Designing a minibinder for a bacterial TIR domain

The target is a bacterial TIR domain-containing protein.

Target sequence: MKPKIFISHKKEDTNKAEELSRYIENNYGFETYVDTLDIDLNKMTSITERIVTKLRGSTHLLVIFSEYTKKSMWVPFELGISYERGQGIGVFVNSRYISTPEYLNEFPELKSESDLDKYLDEVKKYPSYGLEGISLEESKLTVENSLRGSNYAREFIDNLKSKL

Starting binder: MKYSRETEEAAYAYLRFFDRLEEEFRFLEEYNPDLFEEFLDLFNEFRNLVFEDAEEDDLMKVIFKLMRTVFRIFRFQYELFR

Computed backbone of the complex, before any changes:
């Protein structure tokens, strides 16, 4: 399965998210999805649909973190699901002036384009190899992904942090 | 309460969301009581933190843990009822 990176961001960071999407697609050839962090309360009536839809079909999560993201209560929503799905997680810090909150300490923080390249090299190394032979149907992918879940996410995190 | 309006609205949206999940997950009392207890303990911790006006970072830590547990319950439910 080839890498598909979900780029999650606040609306105010849209230009940066599109810039990173173009960089990733042009220089690494990976597919990207770009979408905002906000959760629509009117759509929470289908819990399964909400959970599955936000991270649909991606192998990796890249969160753009900025002064606009710092107080977002929806970041831990996506990180928790992504972690248990076994996705390769990175946090792109889109401001040198901002410290990340404590709950992000466990994740790889990418503070430069050089760090981003290290993340993308790790994506190349771990393109979702543990999903080989697994159905890509949305519901079935969710279940089978979680059978290998947090171990793969932790391995990606640990390998990447060792190189930052 | 010292939260911004946005944070307060999100915190209460989470309270309603997890309250609905508690009802949906009640089948776990029979099928996986340890996992249900894990969810209930985390939800109770989150509820207490919101009502005590805890730091936003503390809320975010518990939401992260809760969403991990919620996904594990989803996985269990899917396997059980396929």
């Amino acid at each position: 399965m080839k890498p598909k990176i979900f780029i999650s961001h606040k609306k105010e960071d849209t230009n940066k998210a599109e810039e990173l999407s173009r960089y990733i697609e042009n220089n690494y050839g990976f597919e990207t999805y770009v979408d905002t962090l906000d959760i629509d309360l009117n759509k929470m009536t289908s819990i399964t649909e909400r959970i599955v839809t936000k991270l649909r079909g991606s192998t990796h999560l890249l969160v753009i973190f900025s002064e606009y993201t710092k107080k977002s209560m929806w970041v831990p929503f996506e990180l928790g699901i992504s972690y248990e799905r076994g996705q390769g997680i990175g946090v792109f810090v889109n401001s040198r002036y901002i410290s990340t909150p404590e709950y992000l300490n466990e994740f790889p923080e990418l503070k430069s384009e050089s760090d981003l390249d290290k993340y993308l090299d790790e994506v190349k190394k771990y393109p979702s190899y543990g999903l080989e032979g697994i159905s890509l149907e949305e519901s079935k992918l969710t279940v089978e992904n979680s059978l290998r879940g947090s171990n793969y996410a932790r391995e990606f995190i640990d390998n990447l942090k060792s190189k930052l | 309460m010292k939260y911004s309006r946005e944070t307060e609205e999100a915190a209460y949206a989470y309270l309603r969301f997890f309250d609905r999940l508690e009802e949906e997950f009640r089948f776990l009392e029979e099928y996986n009581p340890d996992l249900f207890e894990e969810f209930l303990d985390l939800f109770n911790e989150f509820r207490n933190l919101v009502f005590e006006d805890a730091e936003e970072d503390d809320l975010m830590k518990v939401i992260f843990k809760l969403m991990r547990t919620v996904f594990r319950i989803f996985r269990f439910q899917y396997e059980l009822f396929r």

All structures and effects on binding here come from computed models of the complex, not from measurements.

What happens with E6->A in the binder's first helix and R68->P in its third? The pair is predicted to weaken binding greatly, so the parent sequence, meaning the best design so far, stays. Salt bridges to target K10 and E84 disappear, and P68 touches target G80 and E84 without reaching Y83. Proline may also distort the helix, though the replacements cannot be judged separately.

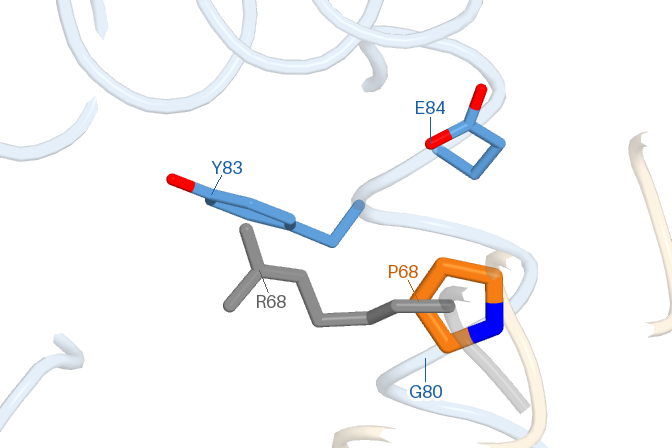
R68->P beside target G80, Y83 and E84, with the old side chain gray, the new orange and target residues blue. Here and below, any dashes link polar atoms that lie close in one sampled model; the discussion ignores those that don't recur across predictions.

How do M67->Q and R72->I fare in the third helix? They are predicted to destabilize the complex severely and are dropped. Binder M67 lies against target F77, G80 and I81; glutamine loses I81, while I72 cannot keep arginine's salt bridge to target E84. A polar amide probably suits that greasy patch poorly, but either replacement could contribute.

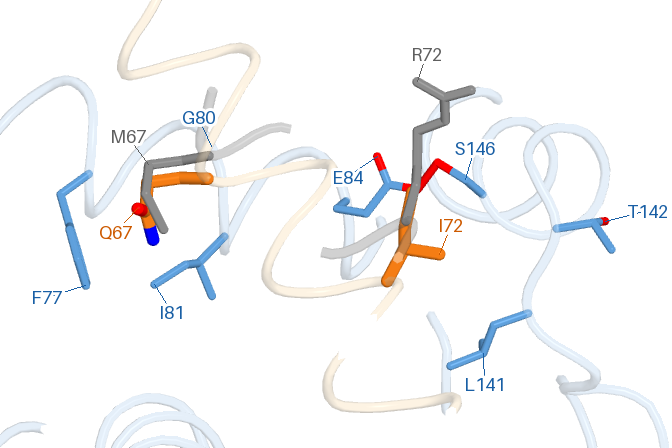
M67->Q and R72->I with target F77, G80, I81 and E84.

Does adding a hydroxyl through F71->Y matter? It is predicted to strengthen binding, and this variant becomes the parent sequence. Both rings meet target I51, I81, E84 and R85, and binder D57 now also rests against target E102. Tyrosine may suit a partly charged site, although its unchanged neighbors do not explain the gain.

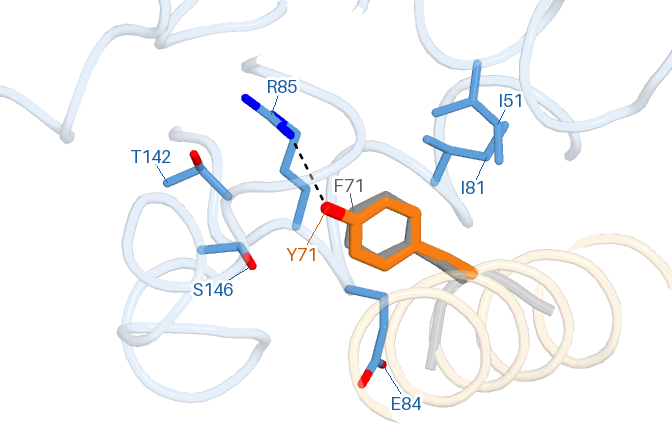
F71->Y among target I51, I81, E84 and R85.

What about E79->S, near the binder's C-terminus? Predicted binding is essentially unchanged, and E79 stays. The glutamate only grazes target V143 and serine finds no lasting partner, suggesting that this position contributes little.

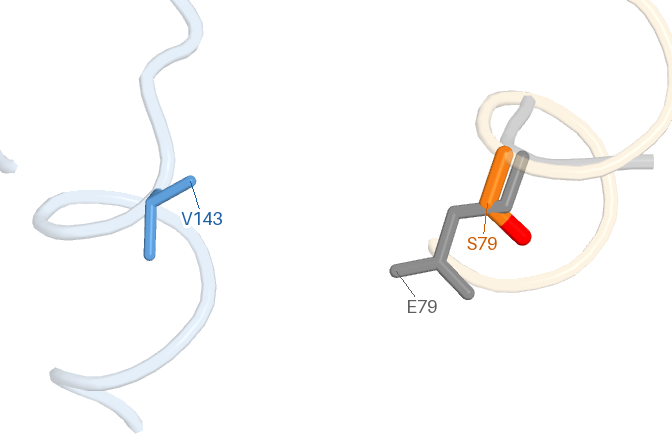
E79->S near target V143.

What if K61->Y accompanies the reversal Y71->F? This variant is predicted to weaken binding and is set aside. Binder position 61 trades a salt bridge with target E102 for a hydrogen bond to E106, and F71 loses touch with target I81. The result fits the earlier preference for Y71, so the lost bridge need not be the cause.

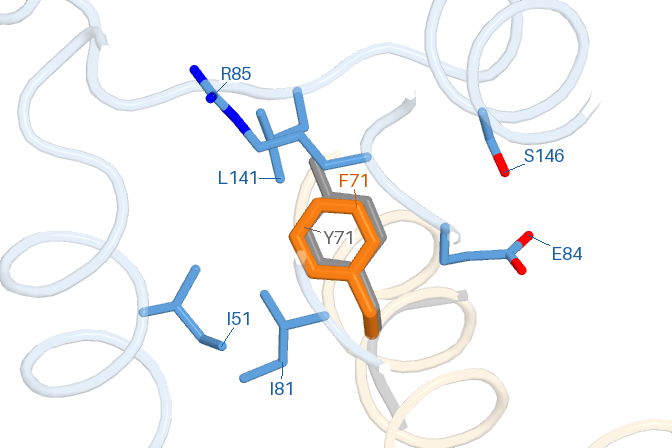
Y71->F among target I51, I81, E84 and R85.

How does the complex respond to R16->T in the first helix with M67->R in the third? The pair is predicted to destabilize it sharply and is discarded. The binder can no longer be placed reliably, so its new contacts are unknown. Since binder R16 merely brushes target N42, the likelier problem is a long, charged side chain facing target F77, G80 and I81.

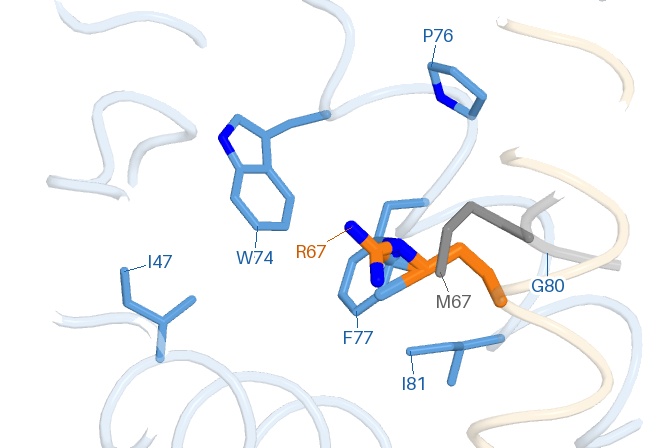
M67->R with target F77, G80 and I81.

What does removing a side chain with D57->G do? Predicted stability hardly moves, and the parent sequence stands. Binder D57 hydrogen-bonds to the backbone of target E102 and Y103, but also sits near E102's negative charge. Glycine gives up both attraction and repulsion, which may cancel.

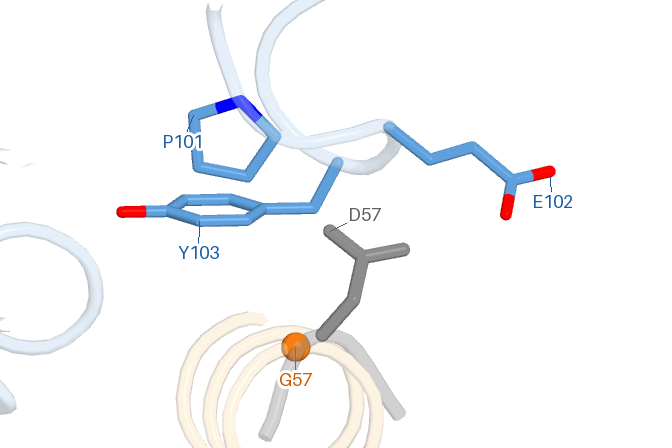
D57->G beside target P101, E102 and Y103.

Do I63->L and R72->Y, both in the third helix, shift the balance? They leave predicted binding about the same and are not kept. Leucine covers target M73 and P76 as isoleucine does. Tyrosine loses the salt bridge to target E84 but lies against E84 and R148, so new packing may offset the missing charge pair.

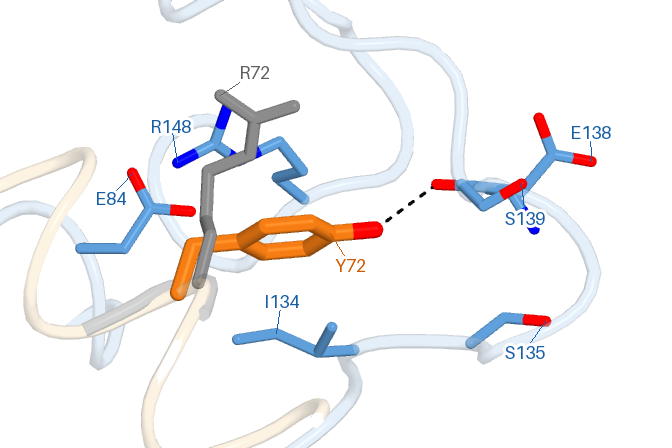
R72->Y near target E84 and R148, with the old binder overlaid on the new pose.

What comes of altering both ends of the binder, with S4->D and Y78->Q? Together they are predicted to stabilize the complex, and both enter the parent sequence. Binder S4, in a loop, has no stable partner, whereas aspartate forms a salt bridge with target K71. Q78 gives up tyrosine's contact with target V143. The new charge pair is the more plausible cause, though it is not tested alone.

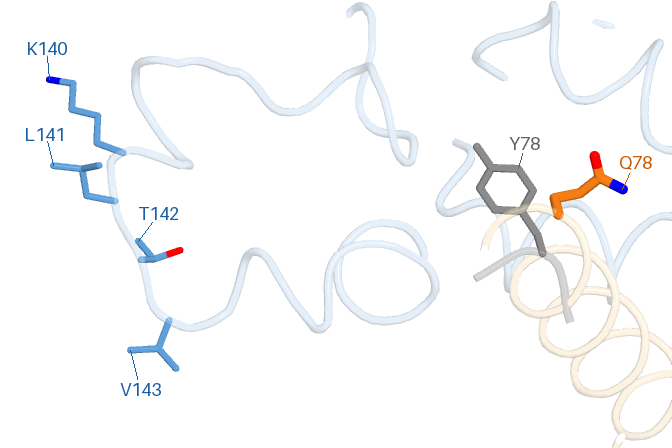
Y78->Q near target K140, L141, T142 and V143.

How does the charge reversal R75->E play out? It is predicted to have little effect on binding, so arginine remains. Glutamate exchanges a glancing contact with target L131 for a salt bridge to target R56. Competition from water may leave that bridge with little net value.

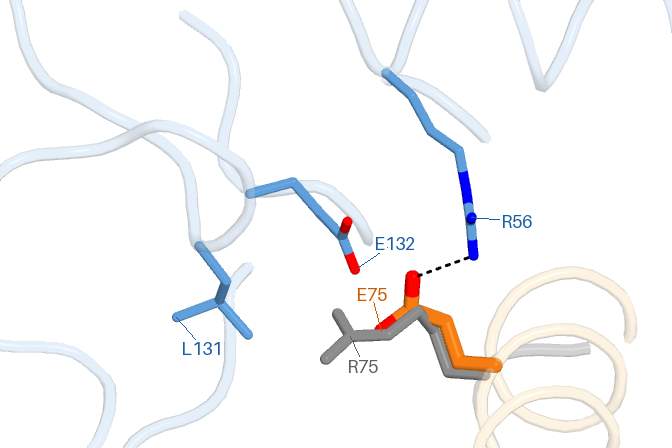
R75->E with target R56, L131 and E132.

Does trimming the third helix's isoleucine with I73->V register? The complex is predicted to be about as stable as before, and I73 is retained. Neither side chain engages the target consistently, which probably explains the indifference.

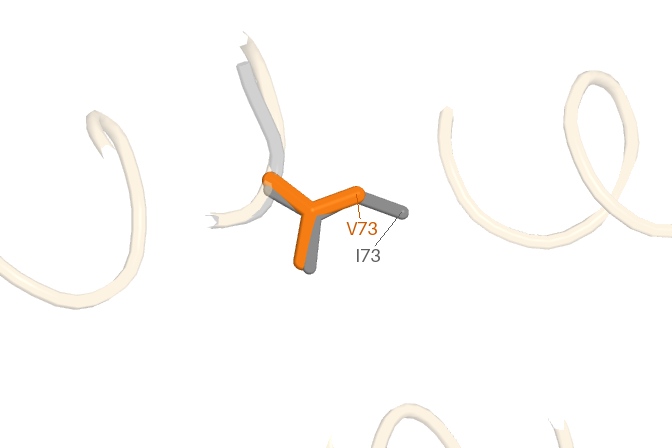
I73->V, with no target residue near enough to draw.

What follows from K61->I together with F64->L? Predicted binding holds level, and neither is adopted. I61 still touches target E102 and Y103, without the salt bridge. L64 keeps target L79, G80 and F107 as neighbors while exchanging Y83 for P76, suggesting that this hydrophobic site does not require a ring.

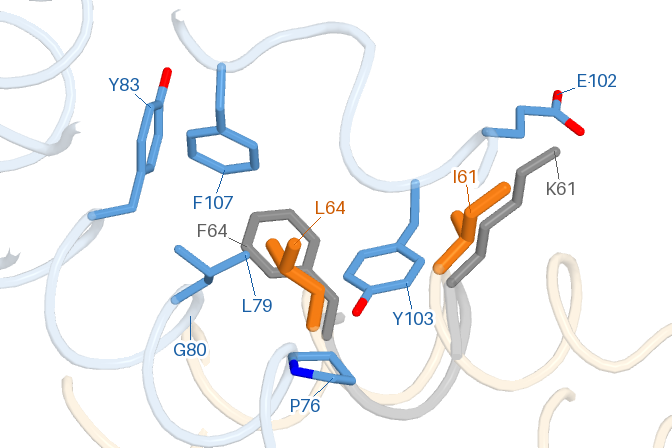
K61->I and F64->L with target P76, L79, Y83, E102, Y103 and F107.

What about shortening an acid in the first helix, E24->D? The replacement is predicted to be roughly neutral for binding, and E24 stays. In this comparison neither acid holds on to the target, so there seems little to lose.

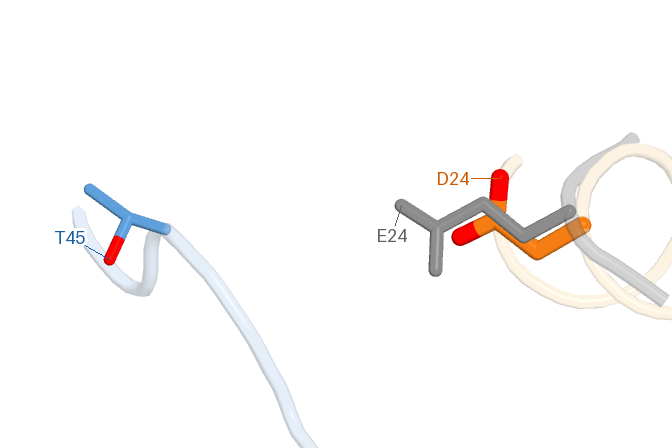
E24->D near target T45.

How do Y14->F and R20->K fare in the same helix? Modelled stability is much the same, leaving the parent sequence in place. F14 loses the hydrogen bond to target M73's backbone and the contact with L41, but still nestles against M73, W74 and F77. Either residue at binder position 20 only skims target M44 and T45. Ring packing may matter more here than the hydroxyl.

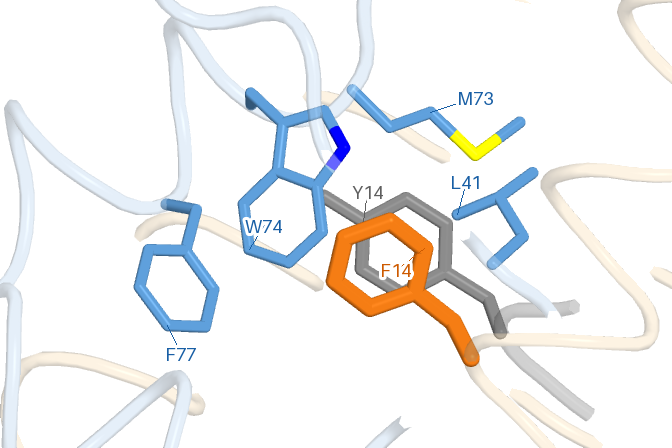
Y14->F against target L41, M73, W74 and F77.

What is the effect of deleting a methyl group with A10->G? No appreciable change in binding is predicted, and alanine is kept. Alanine rests on target M73, whereas glycine scarcely reaches M73 and W74, and binder L59 loses M73 too. These small contacts appear dispensable.

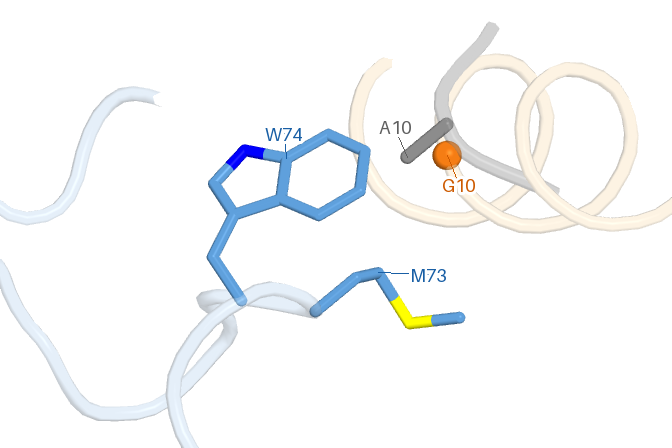
A10->G beside target M73 and W74.

What happens with F51->D in the second helix and M67->G in the third? The pair is predicted to strengthen binding and joins the parent sequence. Binder position 51 has no persistent target contact either way, and G67 only brushes target F77, G80 and I81, which methionine covers. Elsewhere, binder E6 and T7 engage target K71, and binder Y14 shifts its hydrogen bond from the backbone of target M73 to that of W74. Removing bulk may let the helices settle differently without burying a polar group, as glutamine or arginine would, but F51->D could share the credit.

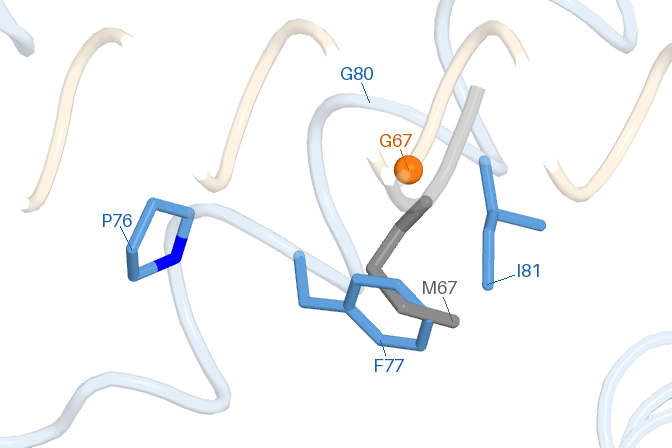
M67->G facing target P76, F77, G80 and I81.

Where do R20->W and Y71->I lead? They are predicted to leave binding about as strong and are not carried forward. Binder R20 now hydrogen-bonds to the backbone of target L41 and M44; tryptophan instead leans on N42 and M44. I71 keeps target I81, E84 and R85 but loses I51. Gains and losses elsewhere, including a new hydrogen bond from binder Q78 to target R56, may even things out.

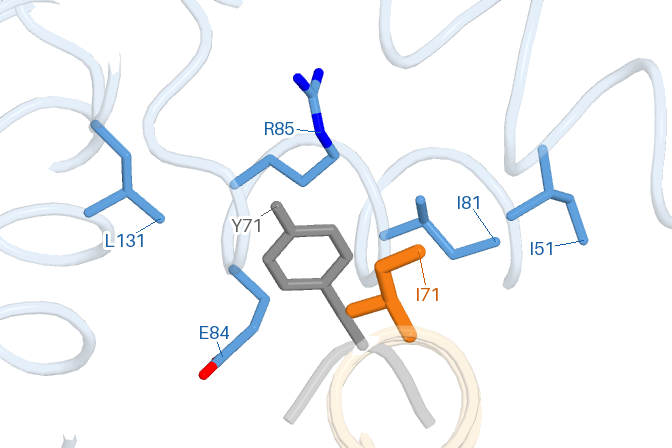
Y71->I among target I51, I81, E84 and R85.

The best design overall carries S4->D, F51->D, M67->G, F71->Y and Y78->Q, which together are predicted to stabilize the complex greatly relative to the start.

Final binder: MKYDRETEEAAYAYLRFFDRLEEEFRFLEEYNPDLFEEFLDLFNEFRNLVDEDAEEDDLMKVIFKLGRTVYRIFRFQQELFR

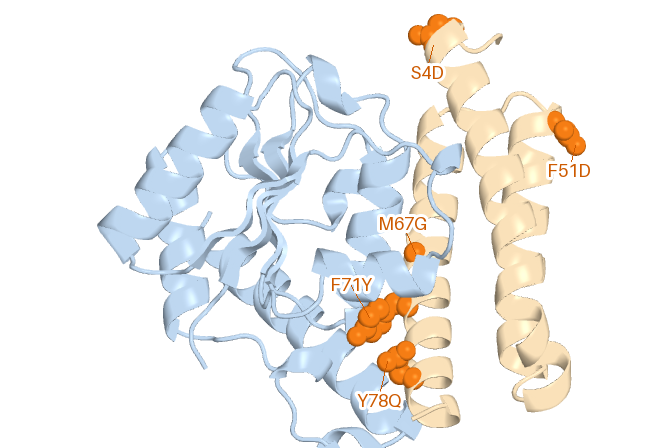
The final complex, with the target pale blue, the binder pale orange and side chains differing from the start as orange spheres.

What, then, does this target want? The predictions favor a hydrophobic face across the binder's first and third helices. Binder Y14, F17, M60 and I63 cover the target around M73, W74, P76 and F77, binder F64 meets target L79 and F107, and binder Y71 and F74 meet target I51. Phenylalanine at 14 and leucine at 63 or 64 appear acceptable. At 71, tyrosine is preferred to phenylalanine, while isoleucine is tolerated alongside W20.

Around that face, the models favor binder acids D4 and E56 near target K71 and retain binder R68 and R72 beside target E84, although not every salt bridge is needed. At binder position 67 they favor glycine, at least together with D51. They argue against long polar or charged side chains at 67 and proline at 68, with the caution that each appears only alongside another replacement.